The starting design is a helical minibinder of 86 residues, set against the E3 ubiquitin-protein ligase RNF43. Every structure and outcome here is computed, and none has been measured.

Target sequence: QKAIIRVIPLKMDPTGKLNLTLEGVFAGVAEITPAEGKLMQSHPLYLCNASDDDNLEPGFISIVKLESPRRAPRPCLSLASKARMAGERGASAVLFDITEDRAAAEQLQQPLGLTWPVVLIWGNDAEKLMEFVYKNQKAHVRIELKEPPAWPDYDAAAHHHHHHHH

Starting design: MTEAQRLIREARRELRRVWRERDAEAGMRLARRIVELMIRYKDDEEALSKLTDLFFSASSFLRPRIGPAFIDEQMRRIRRGVYGED

Structure prediction before any mutation:
């Protein structure tokens, strides 16, 4: 399932601000669902350490740039465990930049029942997003399904009372 | 402690209750109040920064539960009232 990633700054640049729209792929490890929040880059060791040094408000979107397996051949945790840890620490979604570790896509296909989405980005899209984050701009990020599921054409509203879906 | 700091602290406390108790109606009321505070304190850089963080958290709670329409309206209010956009 393809993902659309929209980076929406709260303030328009007077010289011509652009909304950044990128593409990624939902990973099978987690539920495929929309999410949004403040974009926060996680330090490479943040998800490895048990110490809780952050006072982040819940609902942020964590972005993690993966290192080449040659530089990090024995990671502290599996990628699936890092995705679990991020959500347990309050993330509403996790973005992995897999540019330097393309094998990560296969590692993240086994379902684990995570209820927050995990999205993979790479290449030029990841570079654009990382440049935006590096500039330390205040931004709201939305993660959407590129091709949303089809809905029945009749009275689905009668079923919303007890089983509302996002 | 300034009035802005007190109001921000109160909003943060309510935000954490909204997340803990999963109360979407309280979350909507809180998001509206955060936007009002952002407009009121738009010239206080520190206060606006903290309120922006609170708004993102409220948005992250609400969007999966009630869809995007409410949050999109609040974003338009912020852009017009805080940043002077049309």
């Amino acid at each position: 399932q393809k993902a659309i990633i929209r980076v929406i700054p709260l303030k328009m640049d007077p010289t011509g601000k652009l909304n950044l729209t990128l593409e990624g792929v939902f990973a099978g490890v987690a539920e495929i669902t929309p999410a949004e929040g403040k974009l926060m880059q996680s330090h490479p060791l943040y998800l490895c350490n048990a110490s809780d040094d952050d006072n982040l408000e819940p609902g942020f979107i964590s972005i993690v740039k993966l290192e080449s397996p040659r530089r990090a051949p024995r990671p502290c945790l599996s990628l699936a465990s890092k995705a679990r840890m991020a959500g347990e620490r309050g993330a509403s979604a996790v973005l992995f930049d897999i540019t330097e570790d393309r094998a990560a896509a296969e590692q993240l296909q086994q379902p684990l029942g995570l209820t927050w989405p995990v999205v993979l980005i790479w290449g030029n899209d990841a570079e654009k997003l990382m440049e935006f984050v590096y500039k330390n701009q205040k931004a709201h990020v939305r993660i959407e399904l590129k091709e949303p599921p089809a809905w029945p054409d009749y009275d689905a509203a009668a079923h919303h009372h007890h089983h509302h879906h996002h | 402690m300034t009035e802005a700091q007190r109001l921000i602290r109160e909003a943060r406390r309510e935000l954490r209750r909204v997340w803990r108790e999963r109360d979407a109606e309280a979350g909507m009321r809180l998001a509206r109040r955060i936007v009002e505070l952002m407009i009121r304190y738009k010239d206080d850089e520190e206060a606006l920064s903290k309120l922006t963080d609170l708004f993102f958290s409220a948005s992250s709670f609400l969007r999966p539960r009630i869809g995007p329409a409410f949050i999109d309206e609040q974003m338009r209010r912020i852009r017009r009232g805080v940043y002077g956009e049309d």

The binder's helix 1 meets the target loop carrying E57, P58 and G59. Helix 3 runs past target E36, K38, K138 and H140, while helix 4 and the tail cover target P9 through M12. All mutations are in the binder, and each mutant is built from and compared with the best design so far.

Would you expect F56->P + S59->N to help engage the target? In helix 3, F56 rests against target L10, K38, A139 and H140, and S59 hydrogen-bonds to target E36.

Result: No, predicted engagement is about the same, and the starting design stays. P56 makes no lasting contact and N59 only grazes the target. New contacts from binder L15 to target P58 and binder W19 to target S92 may compensate.

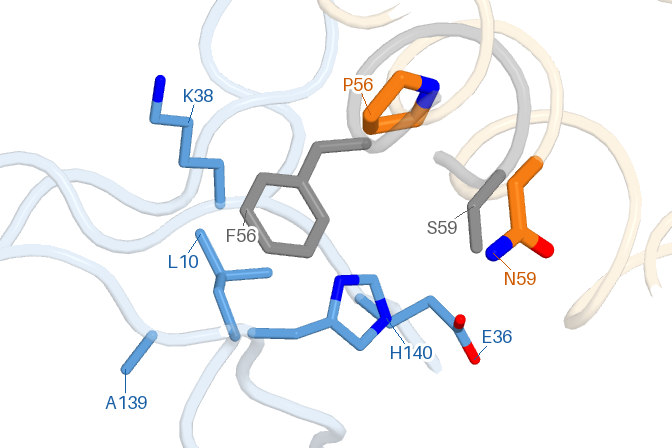
F56->P + S59->N near target L10, E36, K38 and H140, with old side chains gray, new ones orange and target residues blue. In every panel, a dashed line is a polar contact in that particular model; some don't hold up in repeat predictions, and the text doesn't count them.

True or false: F56->L + R65->I + R79->H would favor binding? F56 covers the patch around target L10, R65 has no lasting contact, and R79 in helix 4 hydrogen-bonds to the backbone of target P9.

Result: False; it is predicted to disfavor binding, and the mutant cannot be placed reliably. Since the previous mutant tolerated losing F56, the missing ring alone is an unlikely explanation.

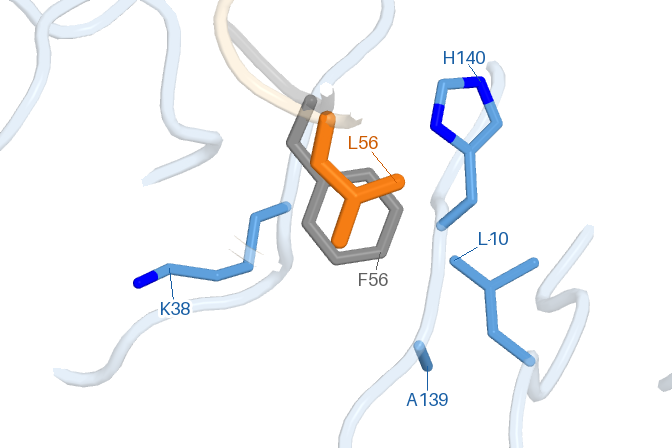
F56->L beside target L10, K38, A139 and H140.

How would you characterise the impact of S60->D + R79->Y on the bound state? S60 in helix 3 hydrogen-bonds to the backbones of target E36 and G59, and R79 to that of target P9.

Result: The modelled bound state is greatly destabilised, with no dependable pose. Aspartate may be too large and charged for serine's close fit against the backbone, though losing R79 could also matter.

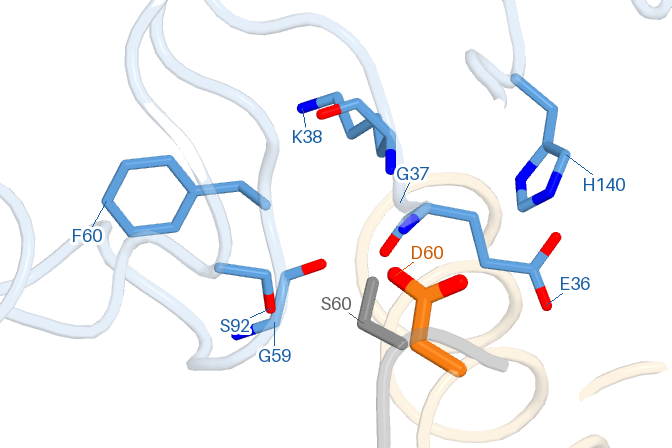
S60->D among target E36, G37, G59 and S92.

Would S49->D + M75->F help or hurt the interaction? S49 in helix 3 hydrogen-bonds to target K138, and M75 in helix 4 touches target L10.

Result: Help, by a large predicted margin, and both mutations are carried forward. D49 forms a salt bridge with target K138, while F75 spreads across target I8, L10 and H140. Charge pairing and fuller burial of a hydrophobic patch could both contribute.

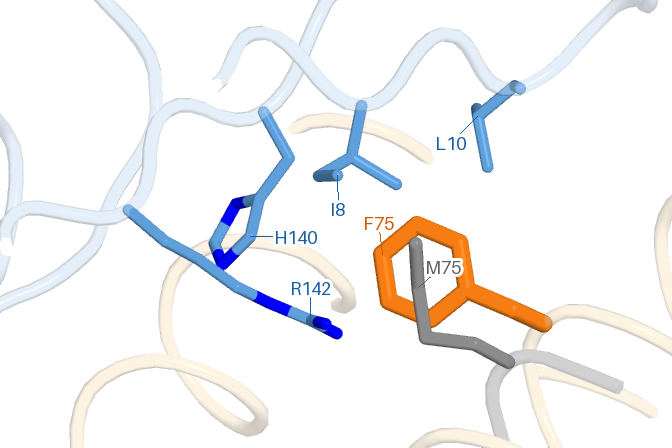
M75->F beside target I8, L10 and H140.

Is L15->Y + E85->Y a tighter or a looser binder? L15 in helix 1 grazes target E57. In the tail, E85 lies against target K11 and M12 and hydrogen-bonds to the M12 backbone.

Result: Looser, as predicted, so it is set aside. Y15 reaches target E57 and P58 and bonds to the P58 backbone, but binder S57 loses its own bond there and Y85 falls out of steady contact. The losses seem to outweigh the gain.

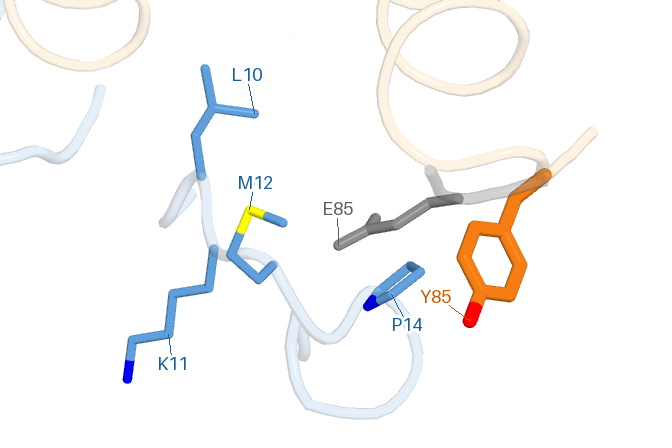
E85->Y near target K11 and M12.

Would F61->L + R63->S + D86->R be a gain or a loss for binding? F61 and D86 make no lasting target contact. R63 in helix 3 forms a salt bridge with target E36 but also lies against target R142.

Result: A large predicted gain, and all three mutations are kept. S63 hydrogen-bonds to target E36, while L61 and R86 stay out of contact. Relief of repulsion from target R142 is a plausible reason, although the serine is not tested alone.

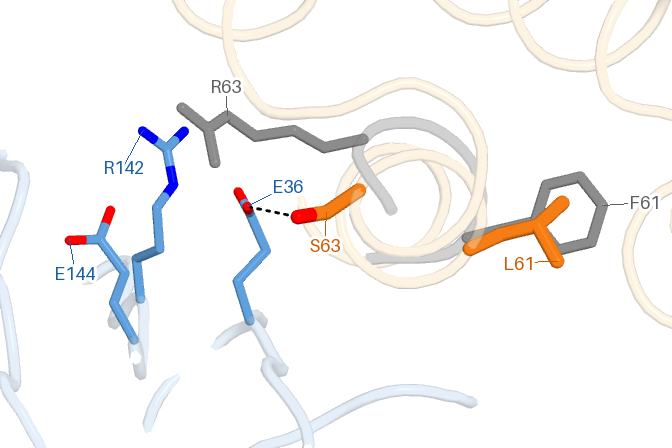
R63->S + F61->L, with target E36, R142 and E144.

Would you expect W19->R + E85->G to help engage the target? W19 in helix 1 lies over target P58 and G59, and E85 touches target M12.

Result: No, it should greatly hinder engagement. R19 still touches target P58 and forms a salt bridge with target E57, but binder R16 loses its hold on both, and G85 only brushes target M12. The new arginine may simply compete with the existing one.

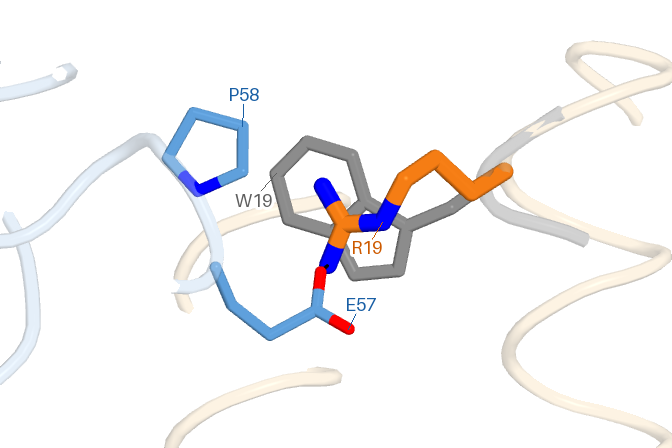
W19->R near target E57 and P58, with the old binder overlaid on the new pose.

True or false: R12->P + I78->R would favor binding? R12 in helix 1 forms a salt bridge with target E57, and I78 in helix 4 touches target L10.

Result: False; it is predicted to disfavor binding strongly, and no trustworthy pose emerges. Proline removes the charge and may break the helix, while arginine is probably a poor neighbor for the target's leucine.

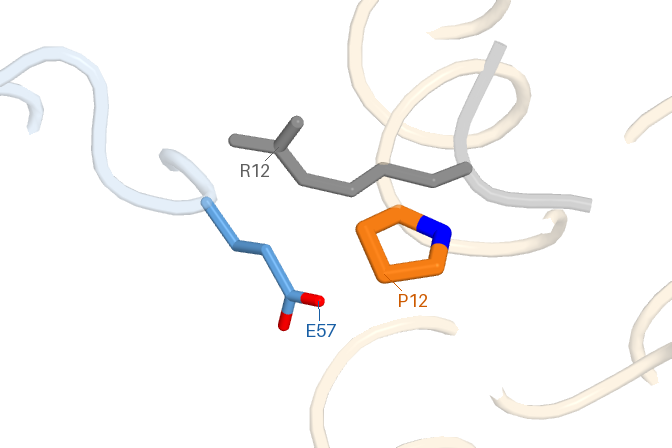
R12->P beside target E57.

How would you characterise the impact of L15->F + L54->A + Y83->M on the bound state? L15 grazes target E57, L54 in helix 3 rests against it, and Y83 in helix 4 covers target L10 and K11.

Result: The modelled bound state is greatly destabilised. F15 reaches target E57 and P58, but A54 loses contact and M83 keeps only target L10. As with Y15, binder R16 and S57 let go of target P58, suggesting that a ring at position 15 crowds this loop.

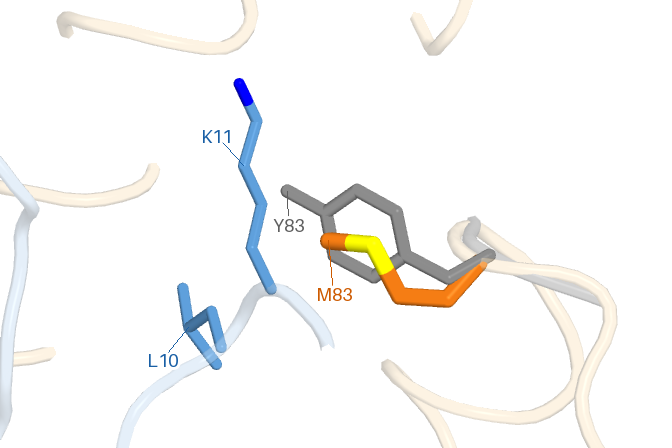
Y83->M beside target L10 and K11.

Would R32->E + L54->Y help or hurt the interaction? R32 in helix 2 has no lasting target contact, and L54 rests against target E57.

Result: Help, according to the prediction, and this becomes the best design so far. Y54 keeps that contact, binder L15 now settles against target E57 too, and E32 remains off the interface. The ring may seat the target loop better, though the charge reversal could contribute indirectly.

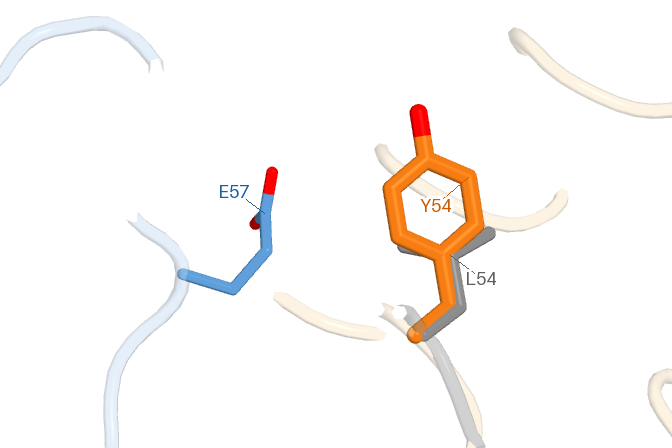
L54->Y beside target E57.

Is I71->Y + F75->Y a tighter or a looser binder? In helix 4, I71 skims target E36 and R142, while F75 covers target I8, P9, L10 and H140.

Result: Much looser in predicted affinity. Y71 adds no real contact. Y75 hydrogen-bonds to target H140 but leaves target P9, and binder S60 loses its bonds to target E36 and S92. Either enlarged side chain might push the binder out of position.

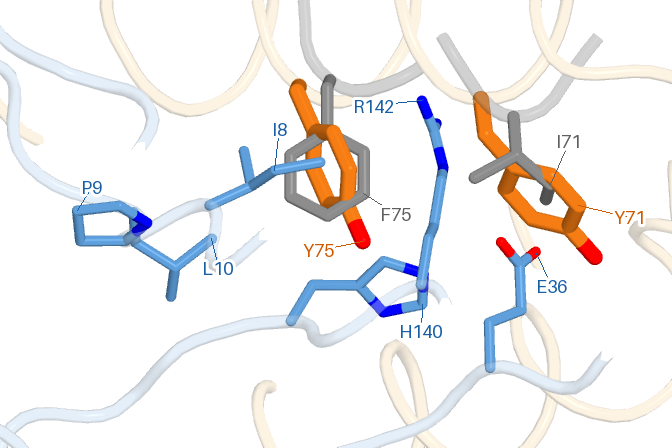
F75->Y + I71->Y near target I8, P9, L10, E36, H140 and R142.

Would W19->R + F75->L be a gain or a loss for binding? W19 covers target P58 and G59, and F75 spans target I8, P9, L10 and H140.

Result: A large predicted loss. R19 retains only target P58 and L75 only target L10. Contacts gained near target P34, E36 and R142 apparently cannot replace the surface that the rings covered.

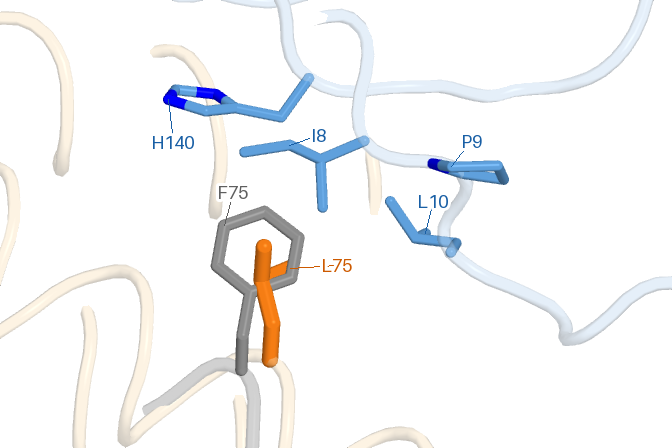
F75->L beside target I8, P9, L10 and H140.

Would you expect W19->R + Y54->L to help engage the target? These rings meet the same target loop, W19 at P58 and G59, and Y54 at E57.

Result: No, it should greatly hinder engagement. L54 still touches target E57, but R19 misses target G59 and binder R16 again loses its salt bridge. Every mutant carrying R19 fares badly, which points to the tryptophan's value, although it is never changed alone.

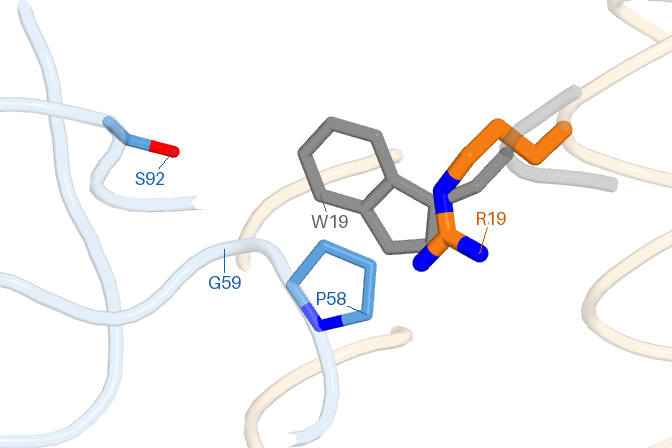
W19->R near target P58, G59 and S92.

True or false: D49->P + S63->E + F75->E would favor binding? D49 pairs with target K138, S63 hydrogen-bonds to target E36, and F75 covers the patch around target L10.

Result: False; it is predicted to disfavor binding strongly, and the pose is uncertain. Proline cannot keep the salt bridge, E63 would face the like charge of target E36, and E75 would put a charge on a hydrophobic patch. Any of these could be responsible.

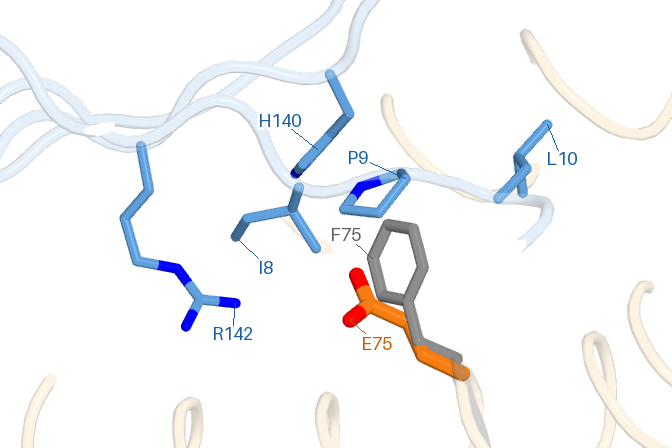
F75->E near target I8, P9, L10 and H140, with the mutant overlaid on the earlier pose.

How would you characterise the impact of D49->E + Y83->I on the bound state? D49 holds target K138 by a salt bridge and a backbone hydrogen bond, and Y83 covers target L10 and K11.

Result: The modelled bound state is greatly destabilised. E49 keeps the salt bridge but not the backbone bond. I83 and binder T52 both lose target L10, though binder R79 gains a bond to its backbone. The longer acid or the thinner cover over that leucine may be the cause.

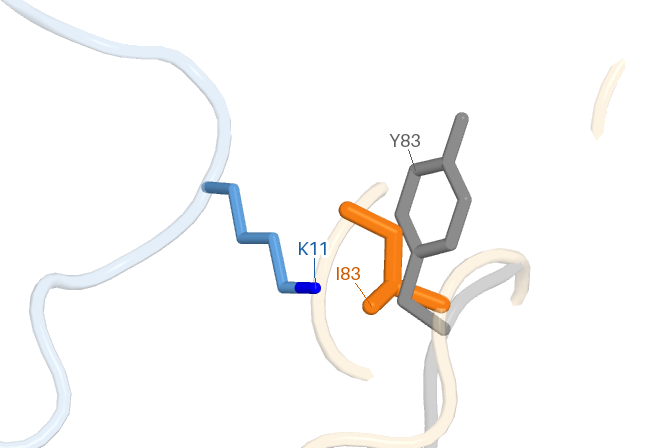
Y83->I beside target K11, with the old binder overlaid on the new pose.

The best design overall carries R32->E + S49->D + L54->Y + F61->L + R63->S + M75->F + D86->R. It is predicted to bind far better than the start, with a confidently modelled interface.

Final design: MTEAQRLIREARRELRRVWRERDAEAGMRLAERIVELMIRYKDDEEALDKLTDYFFSASSLLSPRIGPAFIDEQFRRIRRGVYGER

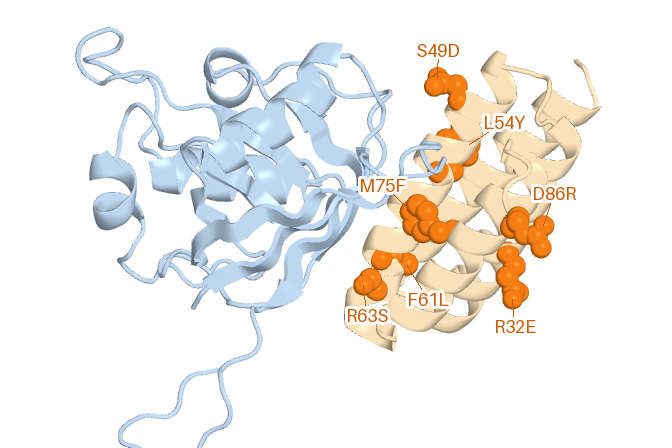
The final complex, with the target pale blue, the binder pale orange and side chains that differ from the start as orange spheres.

The predictions favor nonpolar and aromatic cover over the target's I8 to K11 stretch, supplied by binder F75, I78 and Y83, with R79 and E85 bonding to the nearby backbone. Binder F56 joins this patch but seems more dispensable. At the target's E57 to G59 loop, they favor arginines at binder positions 12 and 16, tryptophan at 19, tyrosine at 54 and the smaller leucine at 15. Binder D49 and D53 match target K138 and K38, and small serines at 57, 60 and 63 supply close hydrogen bonds.

Because the mutations come in groups, each preference is an inference. The predictions argue against replacing binder W19, F75 or Y83, adding rings at 15 or 71, placing charges near target L10, or putting a charged side chain at binder position 60 or 63.